The target is a YbgC/FadM family acyl-CoA thioesterase from the Terrabacteria group.

Target sequence: MYTYTHHRKVAYHETDKMGITHHANYVKFLEEARVGYLESIGLPFQLFESRGVTSPVVGIQIEYHHPSTFGDELLIAVVVTKYTGVRYEVAYEITQASDGAQVAVASSKHCFLAESKVVSLKKACPDLHETFSRRIAEA

Starting antibody Fv, with heavy (HC) and light (LC) chains each numbered sequentially: VH: QVQLVESGGGVVQPGRSLRLSCAASGFTFNLYRMHWIRQSPGKGLEWVAIIGWVPDIKYYADSVKGRFTISRDNSKNTLYLQMNSLRAEDTAVYYCAKGMWPSLFAGYYMDVWGQGTTVTVSS VL: DIQMTQSPSTLSTSVGDRVTITCRASQSVYDDVAWYQQKPGKAPKLLIYKNKNLESGVPSRFSGSGSGTEFTLTISSLQPDDFATYYCQQDYKRPTFGQGTKLEIK

The predicted pose of the binder on its target:
């Protein structure tokens, strides 16, 4: 399976009054990492949008293990664990770059829309479907 | 059934290099963290290195940092340890071990171990 | 790195005894401790993960307790098969092991 690592630093404004990263901001970090993953396989969001296709989040699950704070460098490992052409699922792991301390694990579920209807990428964009299918299976 | 088989151990002189391999089967290799652990004769366990399910995420024990390189070839279900500038204190049995899938059991514990391969560094 | 210190280093006991082995971390590792059993000439075997969870196939006489910096492995009634060396390991970040506790027949 093809895997991708997203790097990012926790910004000051992403922390709460206690000085730790607000739990809601991890959802935004997952999006950054997923966008990077798709770009790394040649399927940036702009390409889907140019074809009239969007891919909303259908569900997110996050388990928080340990906090992060301003200035921490986070590694966000990303893999697509399931792809049907209609839906795909992503797994994430967030760790501290410095020492490997585990911050969070997550998963997300996605579908494809065209004209506000759920579509099969195989039918709607066969070339994007072929690229998605091939690239996510690469070792 | 999960199986890990180490190879590549042997007797080498100080300053030389050796590469260990670990052949994995019975699980989806590329989804799991993998470890090398060593045990000196009459001594305890020492963790050596970890490689994430994303291969660019690697960590090393301070005793081997800069000399050892962990790597994996997911197409061959094989874990490697490149050991350079070997020292007498590197003499040990080296174990390959399987970590956990992060989305279910976040942690750096090791549920399956190989039988080990012996590295002896002596003049 | 986080130092893990086990005590005792050797314990002489009899079948049927209650055994406790202690592991101390140099800083808080929360509940992120694993315990391993190793018999001579064999690879280590995972007994307990995340402090309190028994690995599949491990007898219920084994249990883990503690939190933060102090952890205990307990064997409620020692069996002949339990004479081995036991290691704790923090799994919070880059793994580190305790020195081991050898459990011997009295």
């Amino acid at each position: 399976m093809y895997t991708y690592t997203h790097h990012r630093k926790v910004a000051y404004h992403e922390t709460d009054k206690m000085g730790i990263t607000h739990h809601a901001n991890y959802v935004k970090f997952l999006e950054e990492a997923r966008v990077g993953y798709l770009e790394s396989i040649g399927l940036p969001f702009q390409l889907f949008e140019s074809r009239g296709v969007t891919s909303p989040v259908v569900g997110i699950q996050i388990e928080y293990h340990h906090p992060s704070t301003f200035g921490d460098e986070l590694l966000i490992a990303v893999v697509v664990t399931k792809y049907t052409g209609v839906r795909y699922e992503v797994a994430y792991e967030i760790t501290q770059a410095s020492d490997g301390a585990q911050v969070a694990v997550a998963s997300s579920k996605h579908c494809f829309l065209a004209e506000s209807k759920v579509v099969s990428l195989k039918k709607a964009c066969p070339d994007l479907h072929e690229t998605f299918s091939r690239r996510i299976a690469e070792a | 059934q999960v199986q890990l088989v180490e190879s590549g151990g042997g007797v080498v002189q100080p300053g030389r290099s050796l590469r260990l391999s670990c052949a994995a089967s019975g699980f989806t290799f590329n989804l799991y963290r993998m470890h090398w652990i060593r045990q000196s004769p009459g001594k305890g366990l020492e963790w050596v290195a970890i490689i994430g399910w994303v291969p660019d995420i690697k960590y090393y024990a301070d005793s081997v940092k800069g000399r050892f390189t962990i790597s994996r070839d997911n197409s061959k279900n094989t874990l490697y340890l490149q050991m350079n500038s070997l020292r007498a204190e590197d003499t040990a049995v080296y174990y390959c071990a399987k970590g956990m899938w992060p989305s279910l059991f976040a942690g750096y514990y090791m549920d399956v171990w190989g039988q080990g391969t012996t590295v002896t560094v002596s003049s | 790195d986080i130092q893990m210190t086990q005590s005792p280093s050797t314990l002489s006991t009899s079948v049927g005894d209650r055994v406790t082995i202690t592991c101390r971390a140099s800083q808080s590792v929360y509940d992120d401790v694993a315990w391993y059993q190793q018999k001579p000439g064999k690879a280590p075997k995972l007994l307990i993960y995340k402090n309190k969870n028994l690995e599949s196939g491990v007898p219920s006489r084994f249990s883990g307790s503690g939190s933060g910096t102090e952890f205990t492995l307990t064997i409620s009634s020692l069996q002949p098969d339990d004479f081995a060396t036991y290691y704790c390991q923090q799994d919070y970040k880059r793994p580190t092991f305790g020195q081991g506790t050898k459990l011997e027949i009295k």

All structures and binding effects described here are computed predictions, and none has been measured.

## Mutant 1: CDR-H2, L1 and L3

In the HC p.Val54Thr + HC p.Tyr59Met + LC p.Tyr30Asn + LC p.Lys93Leu variant, predicted binding is about as strong as in the starting design, which remains the working design. HC Met59 lacks the tyrosine's hydrogen bonds to the target backbone at Gln96 and Ala97, and HC Thr54 no longer rests on target Thr3 and Ala77. LC Asn30 lets go of target His66, which LC Leu93 takes up while losing the salt bridge to target Asp99. The pose shifts, and new packing on target Val79, Ala91 and Thr95 may offset these losses.

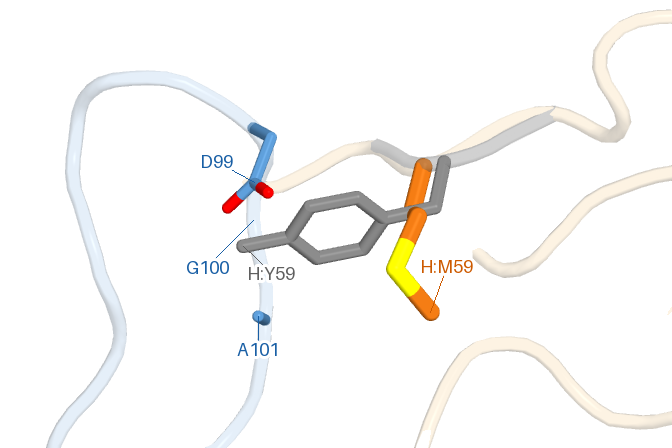
HC p.Tyr59Met near target Asp99, Gly100 and Ala101, with the old binder laid onto the new pose (old side chain gray, new orange, target blue). Only one of the repeated predictions is pictured each time, with dashes for its possible hydrogen bonds; the text counts only contacts that most of the models share.

## Mutant 2: CDR-L3

Swap in LC p.Lys93Val + LC p.Arg94His and predicted binding ends up far weaker, with no reliable pose. In the working design both positions hold target Asp99, LC Lys93 through a salt bridge and LC Arg94 through a backbone hydrogen bond. Mutant 1 tolerates losing the salt bridge, so suspicion falls on LC His94 or on removing both positive charges together.

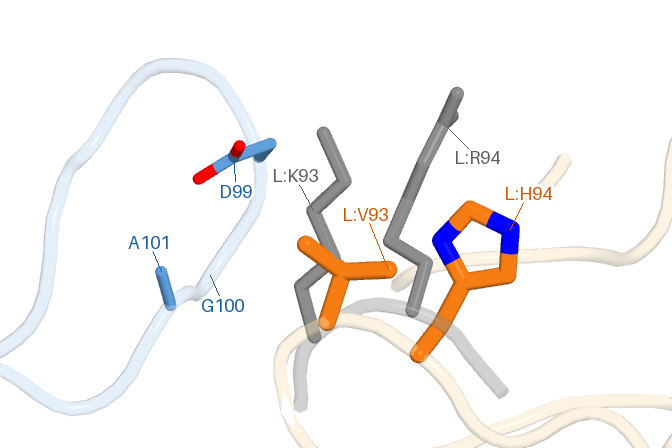
LC p.Lys93Val + LC p.Arg94His beside target Asp99, Gly100 and Ala101.

## Mutant 3: CDR-H3

Carrying HC p.Pro102Leu + HC p.Ala106Phe, the binder is expected to bind about as before, and the swaps are not kept. HC Leu102 extends from target Glu93 to Ala91 and Tyr92, while HC Phe106 adds target Glu93, Thr95 and Val105 to the alanine's partners, His65 and Gln102. Hydrogen bonding to target Gln102 passes from HC Gly107 to the light chain. Larger hydrophobic groups seem to fit here without a net benefit.

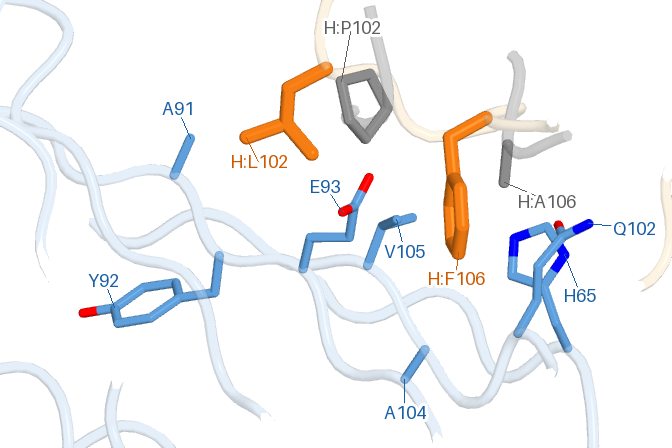
HC p.Pro102Leu + HC p.Ala106Phe with target residues including His65, Ala91, Glu93, Gln102 and Val105.

## Mutant 4: CDR-H1 and H2

In the HC p.Arg33Ser + HC p.Pro55Thr variant, the modelled bond with the target is far weaker than in the working design, and no dependable pose emerges. Serine is too short and lacks the charge to replace the salt bridge from HC Arg33 to target Glu93. That is a plausible cause, although HC Pro55, which only grazes target Thr3, may matter for loop shape.

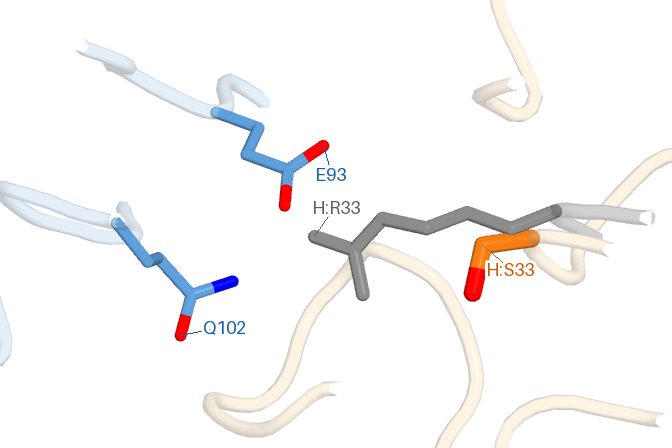
HC p.Arg33Ser with target Glu93 and Gln102.

## Mutant 5: CDR-H2 and L1

Swap in HC p.Val54Phe + HC p.Pro55Ala + HC p.Tyr59His + LC p.Asp32Asn and the prediction is a far weaker binder, whose placement is uncertain. Phenylalanine may crowd target Thr3 and Ala77, and the shorter histidine may not reach the target backbone at Gln96 and Ala97. The proline is again removed, and LC Asp32, a hydrogen-bond partner of target His66, loses its charge. No single swap can be blamed.

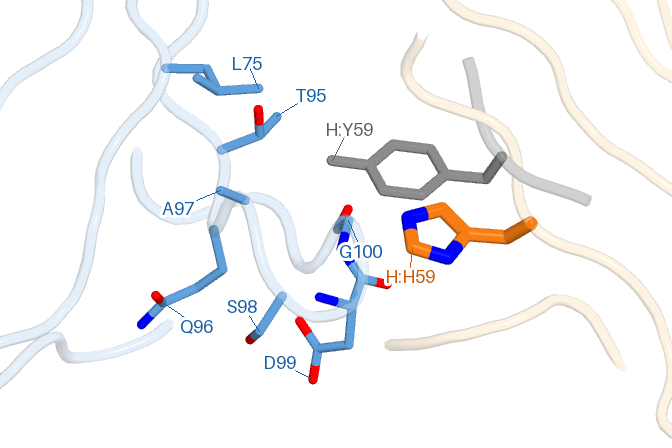
HC p.Tyr59His beside target Leu75 and the stretch from Thr95 to Gly100.

## Mutant 6: CDR-H2 and H3

With HC p.Gly52Met + HC p.Leu104Phe, the binder is predicted to bind far more readily and becomes the working design. Neither original residue contacts the target consistently. HC Met52 now brushes target Glu93, and HC Phe104 lies against target Glu63. Meanwhile, the backbones of LC Asp91 and LC Tyr92 replace HC Gly107 in bonding to target Gln102. Mutant 3 shows a similar exchange without a gain, so added packing or altered loop shape seems likelier to matter, though the two swaps cannot be separated.

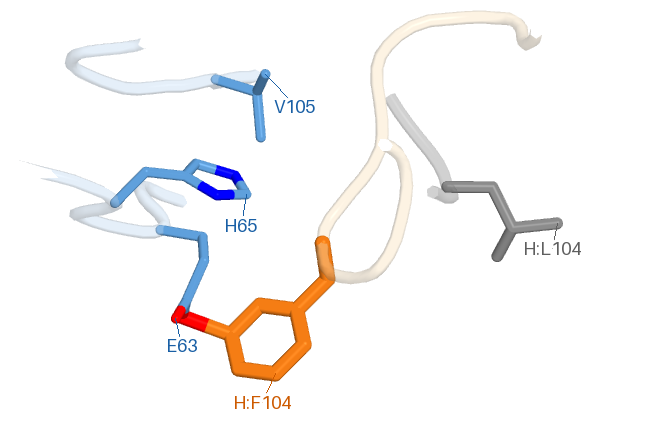
HC p.Leu104Phe near target Glu63, His65 and Val105, with the old binder laid onto the new pose.

## Mutant 7: CDR-H2 and L2

In the HC p.Trp53Tyr + LC p.Lys50Tyr variant, computed binding is far weaker than in the working design. HC Trp53 spreads over target Thr3, Ala77, Val78, Val79 and Glu93. Tyrosine preserves the hydrogen bond to target Glu93, but its smaller ring packs only against Ala77. Lost coverage of this largely nonpolar strand surface is the likely cost, although LC Tyr50 also gives up faint contact with target His65 and Gln102.

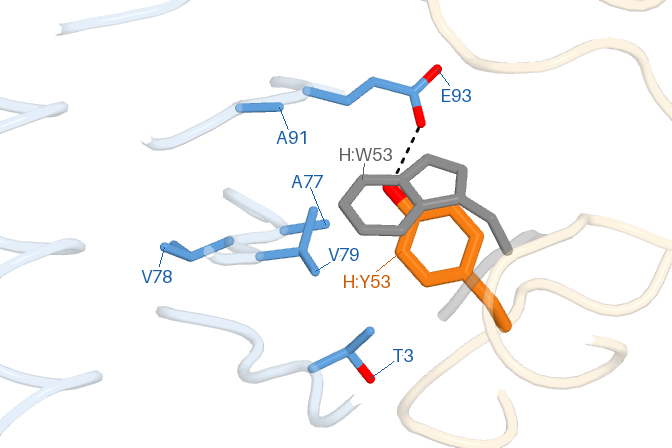
HC p.Trp53Tyr with target Thr3, Ala77, Val78, Val79, Ala91 and Glu93.

## Mutant 8: CDR-H3 and L3

Swap in HC p.Phe104Gln + LC p.Arg94Lys and the binder is expected to end up far weaker. The polar HC Gln104 only skims target Glu63, where the aromatic ring sat. LC Lys94 retains a positive charge but loses the packing and backbone hydrogen bond with target Asp99. Together with mutant 2, this suggests that arginine supplies more than charge, but either swap could be responsible.

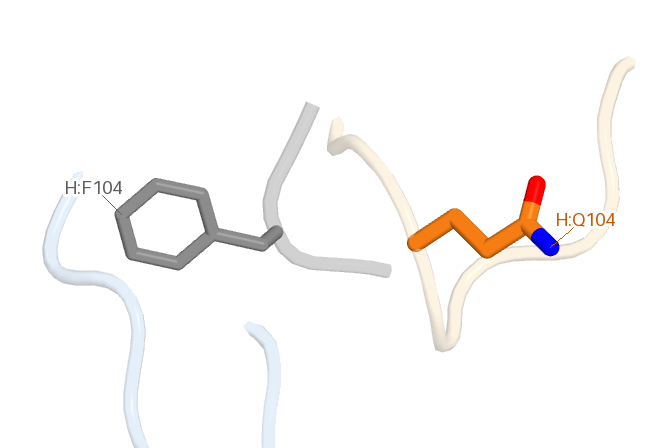
HC p.Phe104Gln, with the old binder laid onto the new pose and no target residue close enough to draw.

## Mutant 9: CDR-H2, H3 and L3

Given HC p.Tyr59Arg + HC p.Ser103His + HC p.Phe104Pro + LC p.Tyr92His, the binder is predicted to bind far less readily, and no trustworthy pose is found. The swaps replace aromatic rings at three sites: HC Tyr59 at target Asp99 and Gly100, HC Phe104 at target Glu63, and LC Tyr92 at target His66 and Ala101. Proline may also distort CDR-H3 next to the enlarged HC 103 side chain. Their separate effects are unknown.

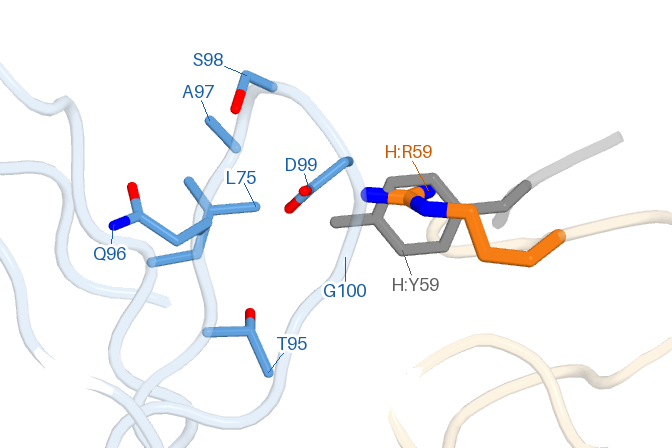
HC p.Tyr59Arg beside target Leu75 and the stretch from Thr95 to Gly100.

## Mutant 10: CDR-H2

In the HC p.Val54Ala variant, the predicted bond with the target is stronger than in the working design, and the swap is carried forward. Valine presses on target Thr3 and Ala77, whereas alanine touches them and Thr5 only lightly. HC Tyr59 gains a hydrogen bond to target Thr95. A smaller side chain perhaps lets the loop settle against the strands, which is compatible with the mixed mutants, where valine-sized threonine is tolerated and phenylalanine accompanies a large loss.

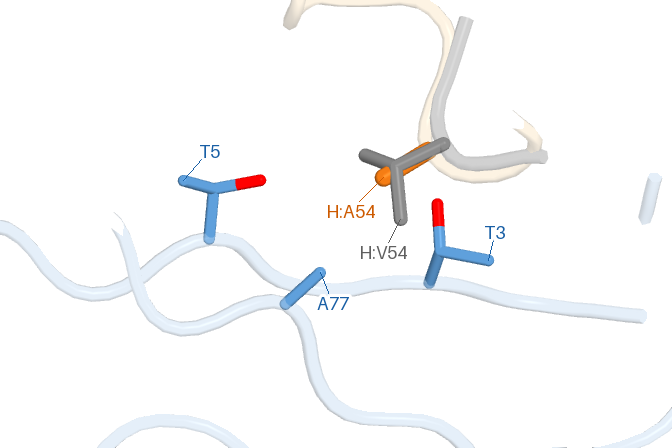
HC p.Val54Ala with target Thr3, Thr5 and Ala77.

## Mutant 11: CDR-H1, H3 and L1

Swap in HC p.Arg33Lys + HC p.Ser103Lys + HC p.Tyr108Lys + LC p.Asp31Glu and the result is a stronger predicted binder, which becomes the working design. HC Lys33 preserves the salt bridge to target Glu93. HC Lys103 leaves the serine's marginal position near target His65 and Val105 to lie against Val79, presumably through its aliphatic stem. HC Lys108 gives up the tyrosine's hydrogen bond and packing at target Gly100, and LC 31 stays clear of the target.

HC Gly107 regains its bond to target Gln102 as LC Asp91 loses its own, and HC Phe104 leaves target Glu63. These mixed changes do not pin the gain on any one swap.

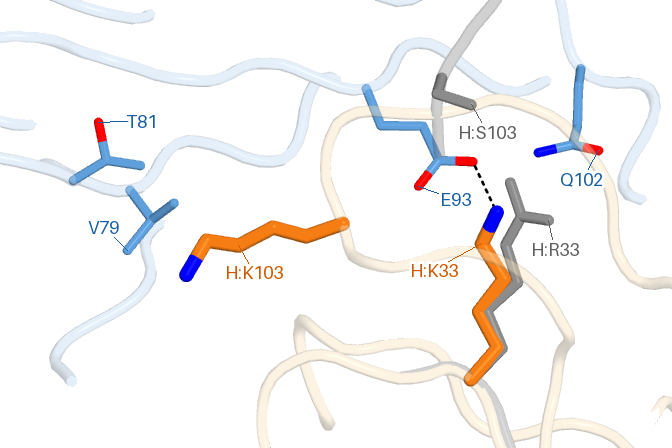
HC p.Ser103Lys + HC p.Arg33Lys near target Val79, Thr81, Glu93 and Gln102, with the old binder laid onto the new pose.

## Mutant 12: CDR-L3

Carrying LC p.Asp91Leu, the binder is expected to bind less readily than the working design. The aspartate makes only glancing contact with target Gln102, and leucine makes no lasting contact. So small a change hardly explains the loss; the aspartate may support the surrounding loops.

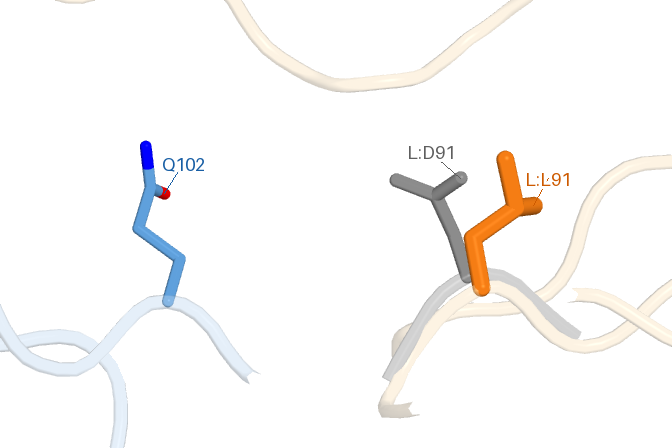
LC p.Asp91Leu with target Gln102.

## Mutant 13: CDR-H2, H3 and L3

In the HC p.Ile57Phe + HC p.Phe104Lys + HC p.Ala106Leu + LC p.Tyr92Thr variant, modelled binding is far weaker than in the working design. HC Phe57 reaches target His7 as well as Thr5 and Leu75, but the pose shifts, and HC Asp56 and HC Tyr59 lose their hydrogen bonds to target Thr5, Thr95 and Gln96. HC Lys104 drops the ring's light contact with target Ala91 and Val105, HC Leu106 trades packing for a backbone bond to target Gln102, and LC Thr92 leaves target Ala101. Bulk at HC 57 may displace its neighbours, though the other swaps could contribute.

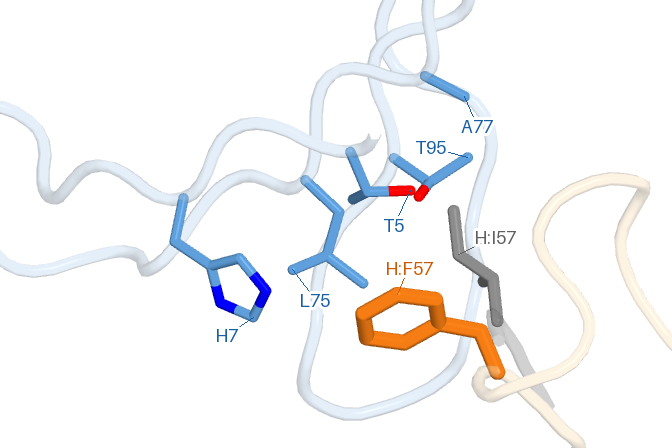
HC p.Ile57Phe with target Thr5, His7, Leu75, Ala77 and Thr95.

## Mutant 14: CDR-L2

Swap in LC p.Lys52Ser and predicted binding stays much like that of the working design, which is retained. Neither side chain engages the target steadily, so charge here appears to matter little.

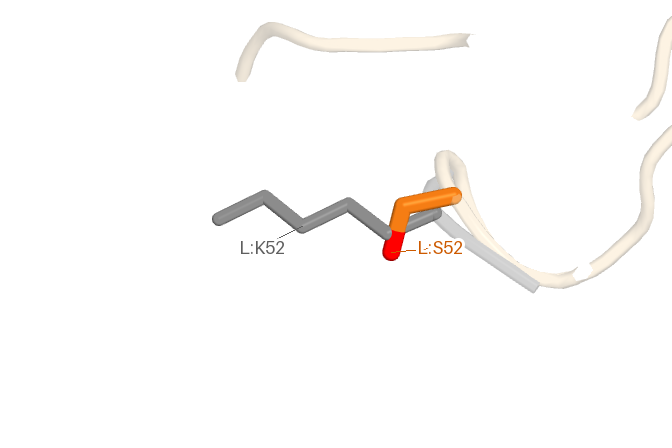
LC p.Lys52Ser, with no target residue close enough to draw.

## The final design and the target's preferences

The best design is mutant 11, which combines HC p.Arg33Lys + HC p.Gly52Met + HC p.Val54Ala + HC p.Ser103Lys + HC p.Leu104Phe + HC p.Tyr108Lys + LC p.Asp31Glu. It is predicted to bind far more strongly than the start, with a confidently modelled interface.

Final sequence: VH: QVQLVESGGGVVQPGRSLRLSCAASGFTFNLYKMHWIRQSPGKGLEWVAIIMWAPDIKYYADSVKGRFTISRDNSKNTLYLQMNSLRAEDTAVYYCAKGMWPKFFAGKYMDVWGQGTTVTVSS VL: DIQMTQSPSTLSTSVGDRVTITCRASQSVYEDVAWYQQKPGKAPKLLIYKNKNLESGVPSRFSGSGSGTEFTLTISSLQPDDFATYYCQQDYKRPTFGQGTKLEIK

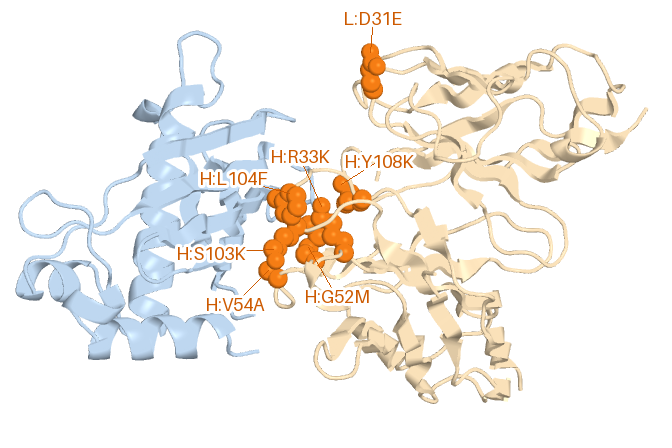
The whole final complex, with the target pale blue, the binder pale orange and side chains that differ from the start as orange spheres.

On the target's strands, the predictions favor a broad tryptophan at HC 53 over Ala77 to Val79, a positive residue at HC 33 opposite Glu93, and a small alanine at HC 54. HC Asp56 and HC Ile57 hold target Thr5 and Leu75, while HC Tyr59 bonds to Thr95 and Gln96. The preferred design also has methionine at HC 52, lysine at HC 103 and phenylalanine at HC 104, although none is tested alone.

At the target's loops, the predictions favor keeping LC Lys93 and especially LC Arg94 at Asp99, with LC Tyr30, Asp32 and Tyr92 around His66. HC Ala106 and Gly107 meet target Gln102, and LC Asp91 is preferred to leucine despite its scant contact.

With the caution that the evidence comes from combined swaps, the predictions argue against shrinking HC Trp53, removing the charge at HC 33, replacing HC Pro55 or LC Arg94, enlarging HC 54 or HC 57, and placing a polar residue or proline at HC 104.